# Designing a nanobody against a fungal A/B barrel protein

A lysine on one of the target's helices offers a binder two kinds of chemistry: a positively charged tip and a long, greasy stem. Beside it lie a second lysine, a pair of alanines and a loop containing prolines. The target is a stress-response A/B barrel domain-containing protein from Sordariomycetidae.

Target sequence: MVGQTLIHRVTMFKIPAPENQKKLLAAYEQLAKDQAKDGKPYIPFICAGAAYEDARSKGYTVVAKTEFYNLEDMAFYDKECAAHAALKKTAATLGVSEPPLTVYFSGEPLLNLTGTAPAS

Starting nanobody: QVQLVETGGGLVQAGGSLRLSCAASGSTSDILVMGWFRQAPGKEREFVATINLISDSTYYADSVKGRFTISRDNGKNMVYLQMHSLKPEDTAIYYCAAVDDFSWMDAEGADYWGQGTQVTVSS

Modelled complex:
């Protein structure tokens, strides 16, 4: 049974200049304020941050985590969301050294000690 | 509604050169990245090169780096792939692609595709 769980999405960027990393983080803050589908917020989770320095990061310097209720909302995010379109145009100016990596998946938390207890 | 049309394919001897062109028409103002993919017989479509239409930054597959150059025509919706030092392994159908999201790296991420142009490199 799939479709009762959130869609989790991770996007990672190679942005060498710290000032441009901060601009992308600000663009994600603006996305969180402006995201709307039919005039209502539709993205239940957005988190973005600069990567800590670590050789295992392979040059990725900014990571964003978003969650969606379903694949249809993620498709709207990619193709119709005006707030995401604005973020994409901003990101295109920020010296991304190669195309970002995006992965997404569905799943329930296997463990969550920092939040509300899992259902059942 | 974006249409992409490739031209410039053909038969060339190994070591030779070709220049591919892609003309974009229609509602092109939201396109952020254009690029080239190729598909050899019996293989999956693979990435070749991209250009960011905002910054002019370019990115190449390792297999073509140093031999191929992607560029665009300022003031026109044209993207080019200049190919030098062609090898038989470069034989493929070459496709122009476009997206409004520079995060795409594979064929399933592109919003618009051309019909393809055949490049054949003889030994």
């Amino acid at each position: 049974m799939v479709g009762q769980t959130l869609i989790h999405r991770v996007t990672m960027f190679k942005i060498p200049a710290p000032e441009n990393q901060k601009k992308l983080l600000a663009a994600y803050e603006q996305l969180a304020k402006d995201q709307a589908k039919d005039g209502k917020p539709y993205i239940p989770f957005i988190c973005a941050g600069a990567a800590y320095e670590d050789a295992r990061s392979k040059g990725y310097t900014v990571v964003a985590k978003t969650e969606f209720y379903n694949l249809e909302d993620m498709a709207f995010y990619d193709k119709e969301c005006a707030a995401h379109a604005a973020l994409k145009k901003t990101a295109a100016t920020l010296g991304v050294s190669e195309p970002p990596l995006t992965v997404y998946f569905s799943g329930e938390p296997l463990l969550n000690l920092t939040g509300t207890a899992p259902a059942s | 509604q974006v249409q992409l049309v490739e031209t410039g394919g053909g038969l060339v001897q190994a070591g030779g050169s070709l220049r591919l062109s892609c003309a974009a028409s229609g509602s092109t103002s939201d396109i952020l990245v254009m690029g080239w993919f190729r598909q050899a017989p019996g293989k999956e479509r693979e990435f070749v090169a991209t250009i960011n239409l905002i910054s002019d930054s370019t990115y190449y597959a390792d297999s073509v780096k140093g031999r191929f150059t992607i560029s665009r025509d300022n003031g026109k919706n044209m993207v080019y792939l200049q190919m030098h030092s062609l090898k038989p392994e470069d034989t493929a159908i070459y496709y122009c692609a476009a997206v409004d999201d520079f995060s795409w790296m594979d064929a399933e991420g592109a919003d618009y595709w051309g019909q393809g142009t055949q490049v054949t490199v003889s030994s």

Numbering runs sequentially along each chain, without an antibody numbering scheme. Every structure and binding outcome here is computed, and none is measured in an assay.

At the start, the binder's CDR1 meets target Lys88 and Lys89 through Asp30 and Leu32, while CDR2 meets target Ala92 through Asn52 and Ile54. In CDR3, Asp100 and Asp111 form salt bridges with target lysines, and Phe102 lies against a hydrophobic patch. Each trial makes its swaps in the parent sequence, the best design so far.

## Trial 1: S29D+D30N+F102L+M105D

Under S29D+D30N+F102L+M105D, the predicted interface becomes much stronger. In CDR1, Asp29 gains a backbone hydrogen bond with target Lys89, and Asn30 replaces a salt bridge to that lysine with a hydrogen bond. In CDR3, Leu102 gives up target Phe13 but keeps Ala91, Ala92, Val96 and Pro100, while Asp105 only grazes target Pro99, where methionine rested.

Elsewhere, the binder's Trp104 settles against target Val96, Ser97 and Glu98, and its Asp101 no longer sits near the like charge of target Asp78. The binder's Tyr59 leaves target Pro99, and its Asp100 loses the salt bridge to Lys88. No single swap can take the credit, and all four enter the parent sequence.

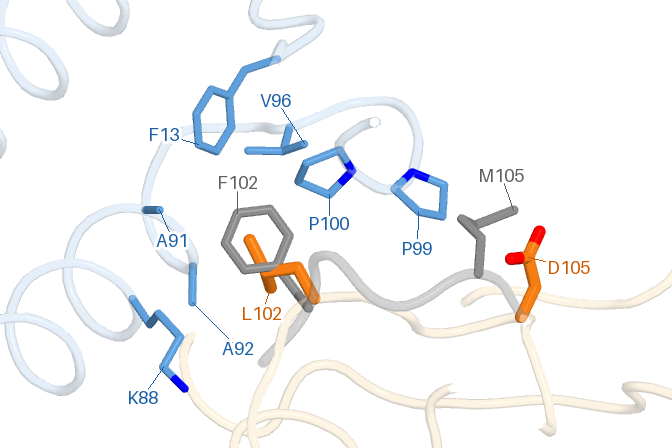
F102L and M105D near target Ala91, Ala92, Val96, Pro99 and Pro100, with old side chains gray, new ones orange and target residues blue. These views use one predicted model apiece and draw its polar contacts as dashes; some don't hold up in repeat predictions, and the text doesn't count them.

## Trial 2: S55A

If we introduce S55A, we see tighter predicted binding. Serine and alanine at this CDR2 position both just brush target Ala92, and the binder's Asp100 loses its salt bridge to target Lys79. Shedding a hydroxyl beside a nonpolar surface may help, but the contacts do not explain the gain. Ala55 carries forward.

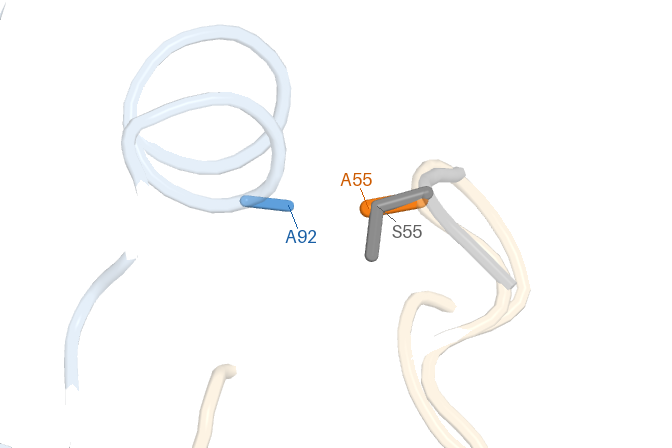
S55A beside target Ala92.

## Trial 3: D101N+S103N

Bearing D101N+S103N, the binder is predicted to bind less strongly. Asn101 skims target Lys88, as aspartate did. Asn103 reaches beyond target Pro99 to Pro100 and Thr102, but only faintly. These marginal CDR3 contacts give no clear reason for the loss, and the parent sequence stands.

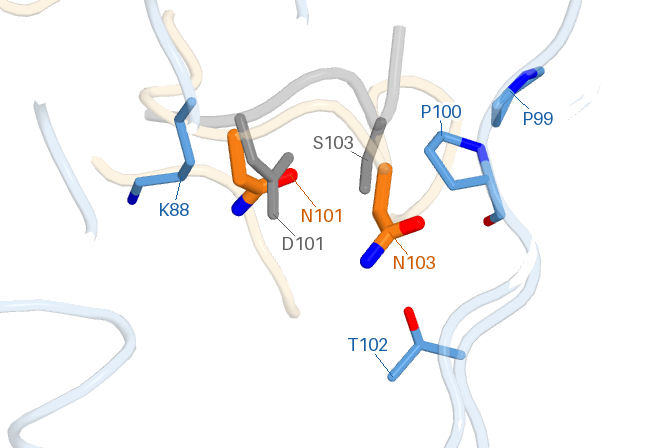
S103N and D101N with target Lys88, Pro99, Pro100 and Thr102.

## Trial 4: L102I+D105P

Scoring L102I+D105P suggests much poorer binding. Ile102 loses target Val96, and Pro105 makes no lasting contact. The binder's Trp104 lets go of target Ser97 and Glu98, and its Asp101 again approaches target Asp78, although Asp100 recovers its salt bridge to Lys88. Isoleucine and proline both restrict the backbone, so either might reshape CDR3. Neither is kept.

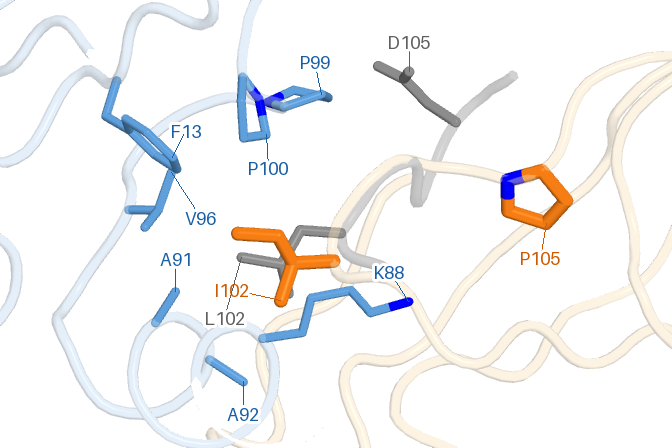
L102I and D105P near target Ala91, Ala92, Val96, Pro99 and Pro100.

## Trial 5: N30K+L32W+N52S+D111H

The N30K+L32W+N52S+D111H variant is predicted to be by far the weaker binder. It has no reliable placement on the target, so we can only reason from what it replaces. Asn30 hydrogen-bonded to target Lys89, Leu32 lay against Lys88 and Lys89, Asn52 bonded to the Ala92 backbone, and Asp111 paired with Lys79. Added positive charge may be unwelcome here, but any of these swaps could be responsible. All are dropped.

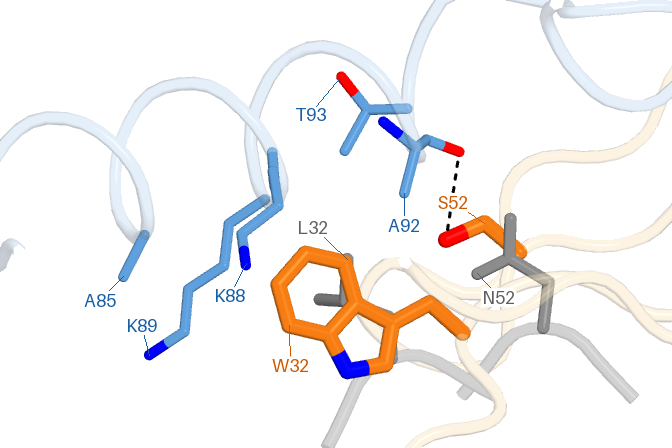
L32W and N52S with target Lys88, Lys89, Ala92 and Thr93.

## Trial 6: L32S+L102R

Under L32S+L102R, the predicted interface becomes much weaker, and the binder's position is uncertain. Both leucines covered nonpolar target surface: Leu32 at the lysine stems, Leu102 at the patch around Ala91 and Ala92. Serine is small and polar and arginine is charged, so lost hydrophobic packing is a plausible cause. The leucines stay.

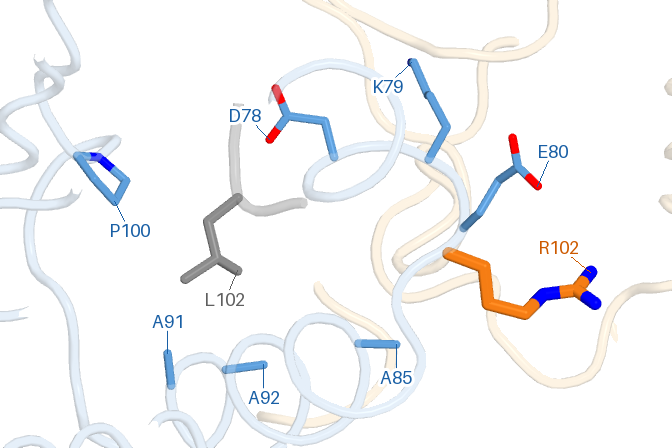
L102R, laid onto the earlier design's pose, with target Asp78, Lys79, Ala91, Ala92 and Pro100.

## Trial 7: D29Q+L32I

If we introduce D29Q+L32I, we see far looser predicted binding. Gln29 loses the backbone hydrogen bond with target Lys89. Ile32 only brushes target Lys89 and Ala92, where leucine lay against both lysines, and the whole binder shifts. Even these modest CDR1 swaps appear to unsettle its hold on the helix, and neither is retained.

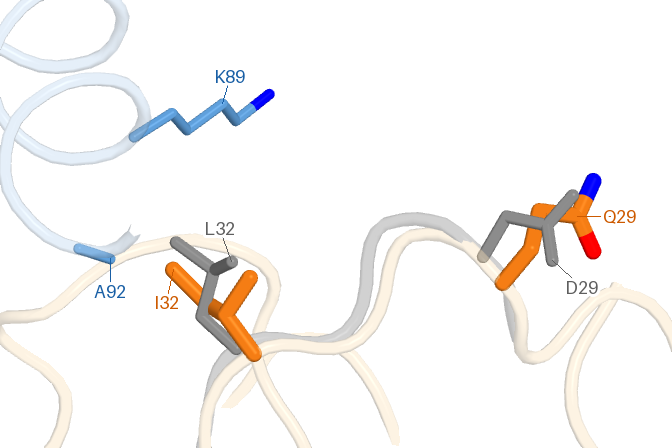
L32I and D29Q near target Lys89 and Ala92, with the old binder laid onto the new pose.

## Trial 8: D29Q+L32Y+D101L+L102Y

Bearing D29Q+L32Y+D101L+L102Y, the binder is expected to bind far less strongly. No trustworthy arrangement emerges from which to read new contacts. The variant removes aspartates near target Lys88 and Lys89 and puts bulky tyrosines where leucines fitted. Lost charge and crowding are both possible causes, and the parent sequence is unchanged.

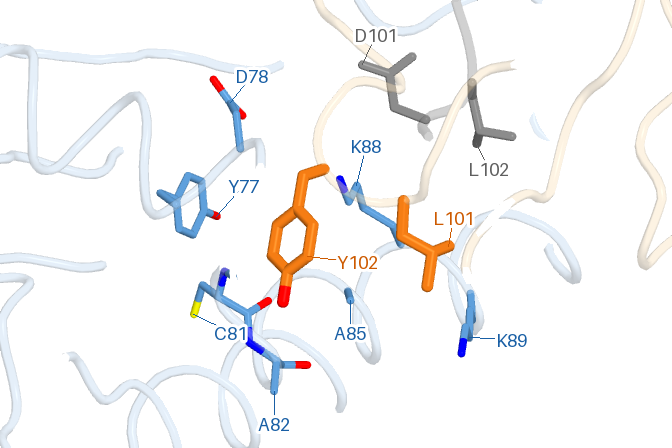
L102Y and D101L, laid onto the earlier design's pose, with target Asp78, Ala85, Lys88 and Lys89.

## Trial 9: D101N

Scoring D101N alone suggests much poorer binding. Asn101 grazes target Lys88 just as aspartate did, and the binder's Asp100 even regains salt bridges to target Lys79 and Lys88. The contacts do not account for this drop, which is larger than when S103N accompanied the swap in trial 3. The variant is set aside.

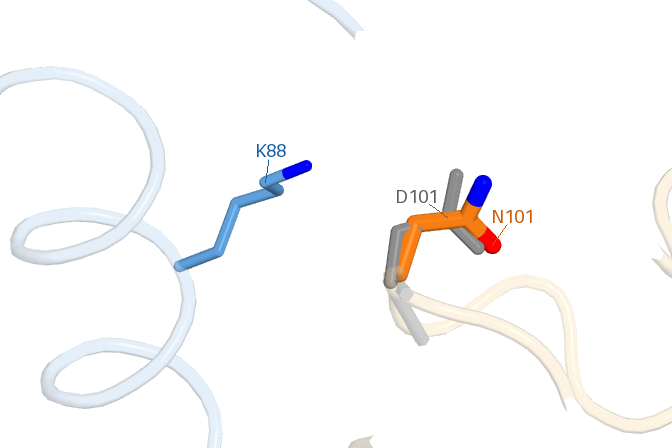
D101N beside target Lys88.

## Trial 10: D29E+D100E+L102I+D111E

The D29E+D100E+L102I+D111E variant is a much weaker binder in the prediction. Each glutamate preserves the charge but adds a carbon. Glu29 loses its bond with target Lys89, and Glu111 barely reaches target Lys79, though Glu100 keeps the backbone hydrogen bond with Lys88.

Ile102 adds target Phe13 and the binder's Ile54 adds Thr93, while its Trp104 loses Ser97 and its Asp101 nears Asp78. Side-chain reach may matter as well as charge, although L102I clouds that inference. Nothing carries forward.

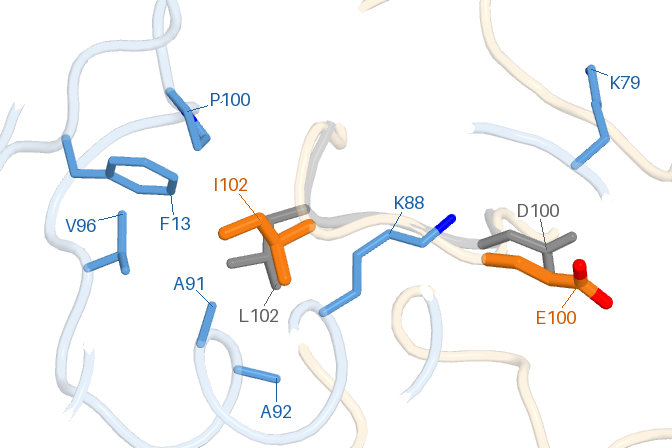
L102I and D100E with target Phe13, Lys79, Lys88, Ala91 and Ala92.

## Trial 11: D29G+N52S+L102V+S103T

Under D29G+N52S+L102V+S103T, the modelled interface becomes much weaker, with no dependable binding position. The swaps shorten residues that met target Lys89, the Ala92 backbone and the hydrophobic patch, and add a branch beside target Pro99. The smaller side chains may fall short of their partners, but we cannot separate their effects. All are discarded.

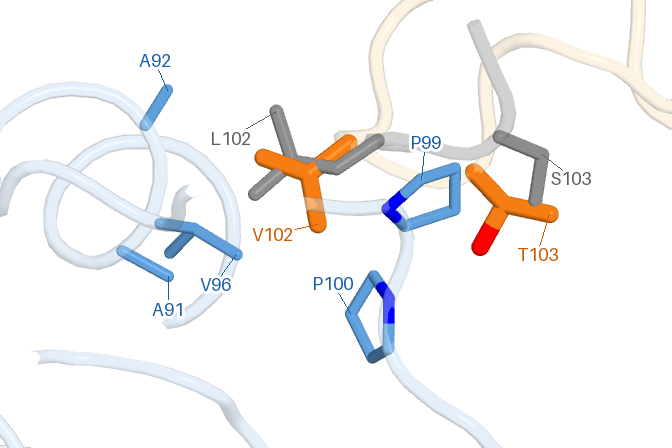
L102V and S103T with target Ala91, Ala92, Val96, Pro99 and Pro100.

## Trial 12: T28I+D29S+A55S+L102F

If we introduce T28I+D29S+A55S+L102F, we see far looser computed binding. Ile28, like threonine, stays clear of the target, and the other swaps restore starting residues. Ser29 loses the bond with target Lys89, Ser55 still skims Ala92, and Phe102 misses Val96. The binder's Trp104 loses target Ser97, while its Asp100 regains the Lys88 salt bridge. The result agrees with trials 1 and 2, and the parent sequence holds.

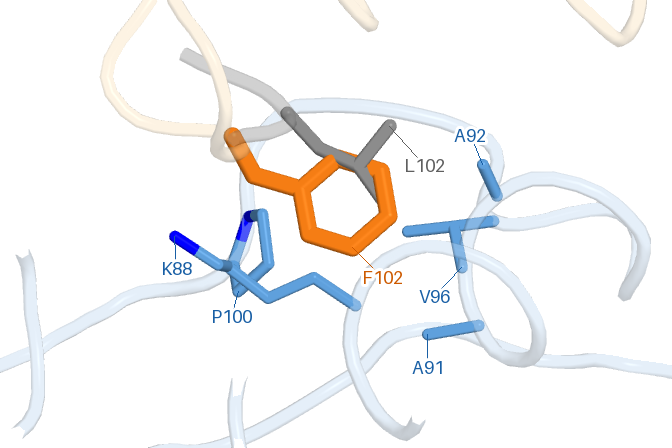
L102F with target Lys88, Ala91, Ala92, Val96 and Pro100.

## Trial 13: V99F+D101N

Bearing V99F+D101N, the binder is predicted to bind more strongly. Neither valine nor phenylalanine at position 99 makes steady target contact, and Asn101 still grazes target Lys88. The binder's Asp100 gains salt bridges to target Lys79 and Lys88, while its Leu102 loses Val96.

Those bridges also appear in trial 9, so they alone cannot explain the gain. Comparing the two trials shows that Phe99 helps when Asn101 is present, perhaps by supporting the shape of CDR3. Both swaps enter the parent sequence.

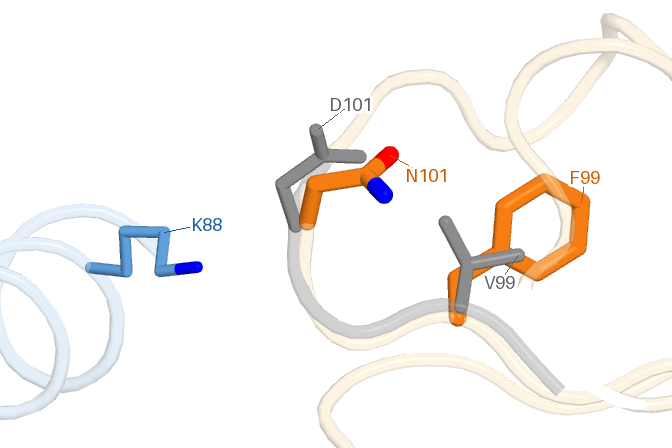
D101N and V99F with target Lys88.

## Trial 14: L102I+S103N

Scoring L102I+S103N suggests poorer binding. Ile102 trades target Ala91 for Val96, Asn103 brushes target Pro99 as serine did, and the binder's Asp100 loses its salt bridge to Lys79. Isoleucine branches closer to the backbone than leucine and may sit differently on the patch, though its effect is not isolated. Neither swap is adopted.

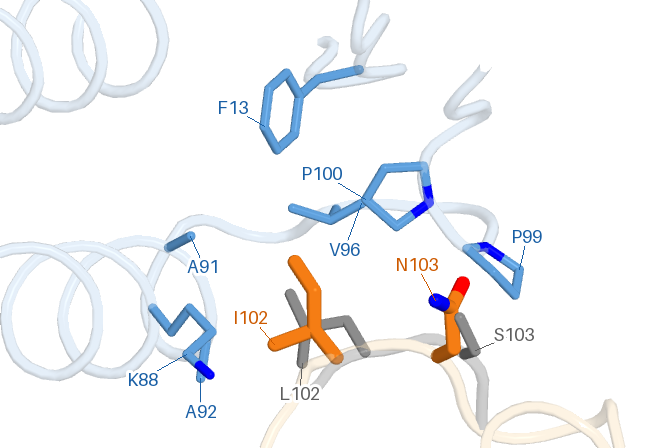
L102I and S103N with target Ala91, Ala92, Val96, Pro99 and Pro100.

## Trial 15: D105I

The D105I variant is predicted to be the weaker binder. Ile105 rests against target Pro99, which aspartate only grazed, so the added contact does not explain the outcome. This CDR3 position may be exposed enough to prefer a polar residue, which would also fit the variants carrying methionine or proline there. Asp105 remains.

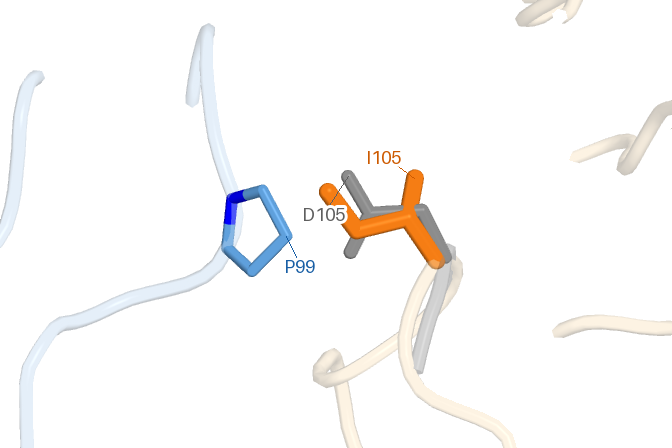
D105I beside target Pro99.

## Trial 16: I54V+L102F+W104F+D105L

Under I54V+L102F+W104F+D105L, the predicted interface becomes much weaker. Val54 adds target Thr93, Phe102 adds Val96, and Leu105 only skims Pro99. Phe104 loses all steady contact, where tryptophan spanned target Val96 through Pro99. The smaller ring is a likely contributor, but the other swaps may share the blame. The variant is not kept.

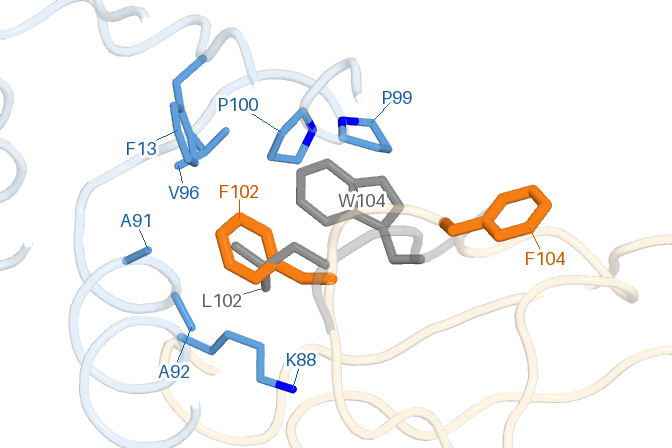
L102F and W104F with target Ala91, Ala92, Val96, Pro99 and Pro100.

## What this target wants

The best design comes from trial 13 and carries S29D+D30N+S55A+V99F+D101N+F102L+M105D. It is predicted to bind far better than the start, with a confidently modelled interface.

Final nanobody: QVQLVETGGGLVQAGGSLRLSCAASGSTDNILVMGWFRQAPGKEREFVATINLIADSTYYADSVKGRFTISRDNGKNMVYLQMHSLKPEDTAIYYCAAFDNLSWDDAEGADYWGQGTQVTVSS

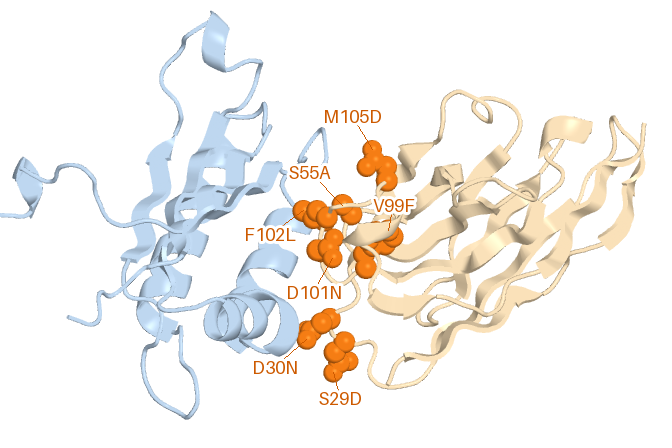
The final complex, with the target pale blue, the binder pale orange and side chains that differ from the start as orange spheres.

Around the target's lysines, the predictions favor short acidic or polar binder side chains: Asp29 and Asn30 at Lys89, Asp100 at Lys79 and Lys88, and Asp111 at Lys79. The binder's Asn52 supplies a hydrogen bond to the target's Ala92 backbone.

On nonpolar target surface, they favor Leu32 against the lysine stems, Ile54 at Ala92, Leu102 on Ala91, Ala92 and Pro100, and the broad ring of Trp104 along Val96 through Pro99. Most of these preferences rest on combined swaps. Single swaps support the binder's Ala55 and Asp105, and Asn101 improves on its parent sequence only together with Phe99.

The predictions argue against replacing the binder's Leu32 or Leu102, lengthening its aspartates, adding positive charge, shrinking Trp104 or making position 105 hydrophobic. They also caution against choosing a swap for its contacts alone, since an added salt bridge or closer packing can accompany weaker predicted binding.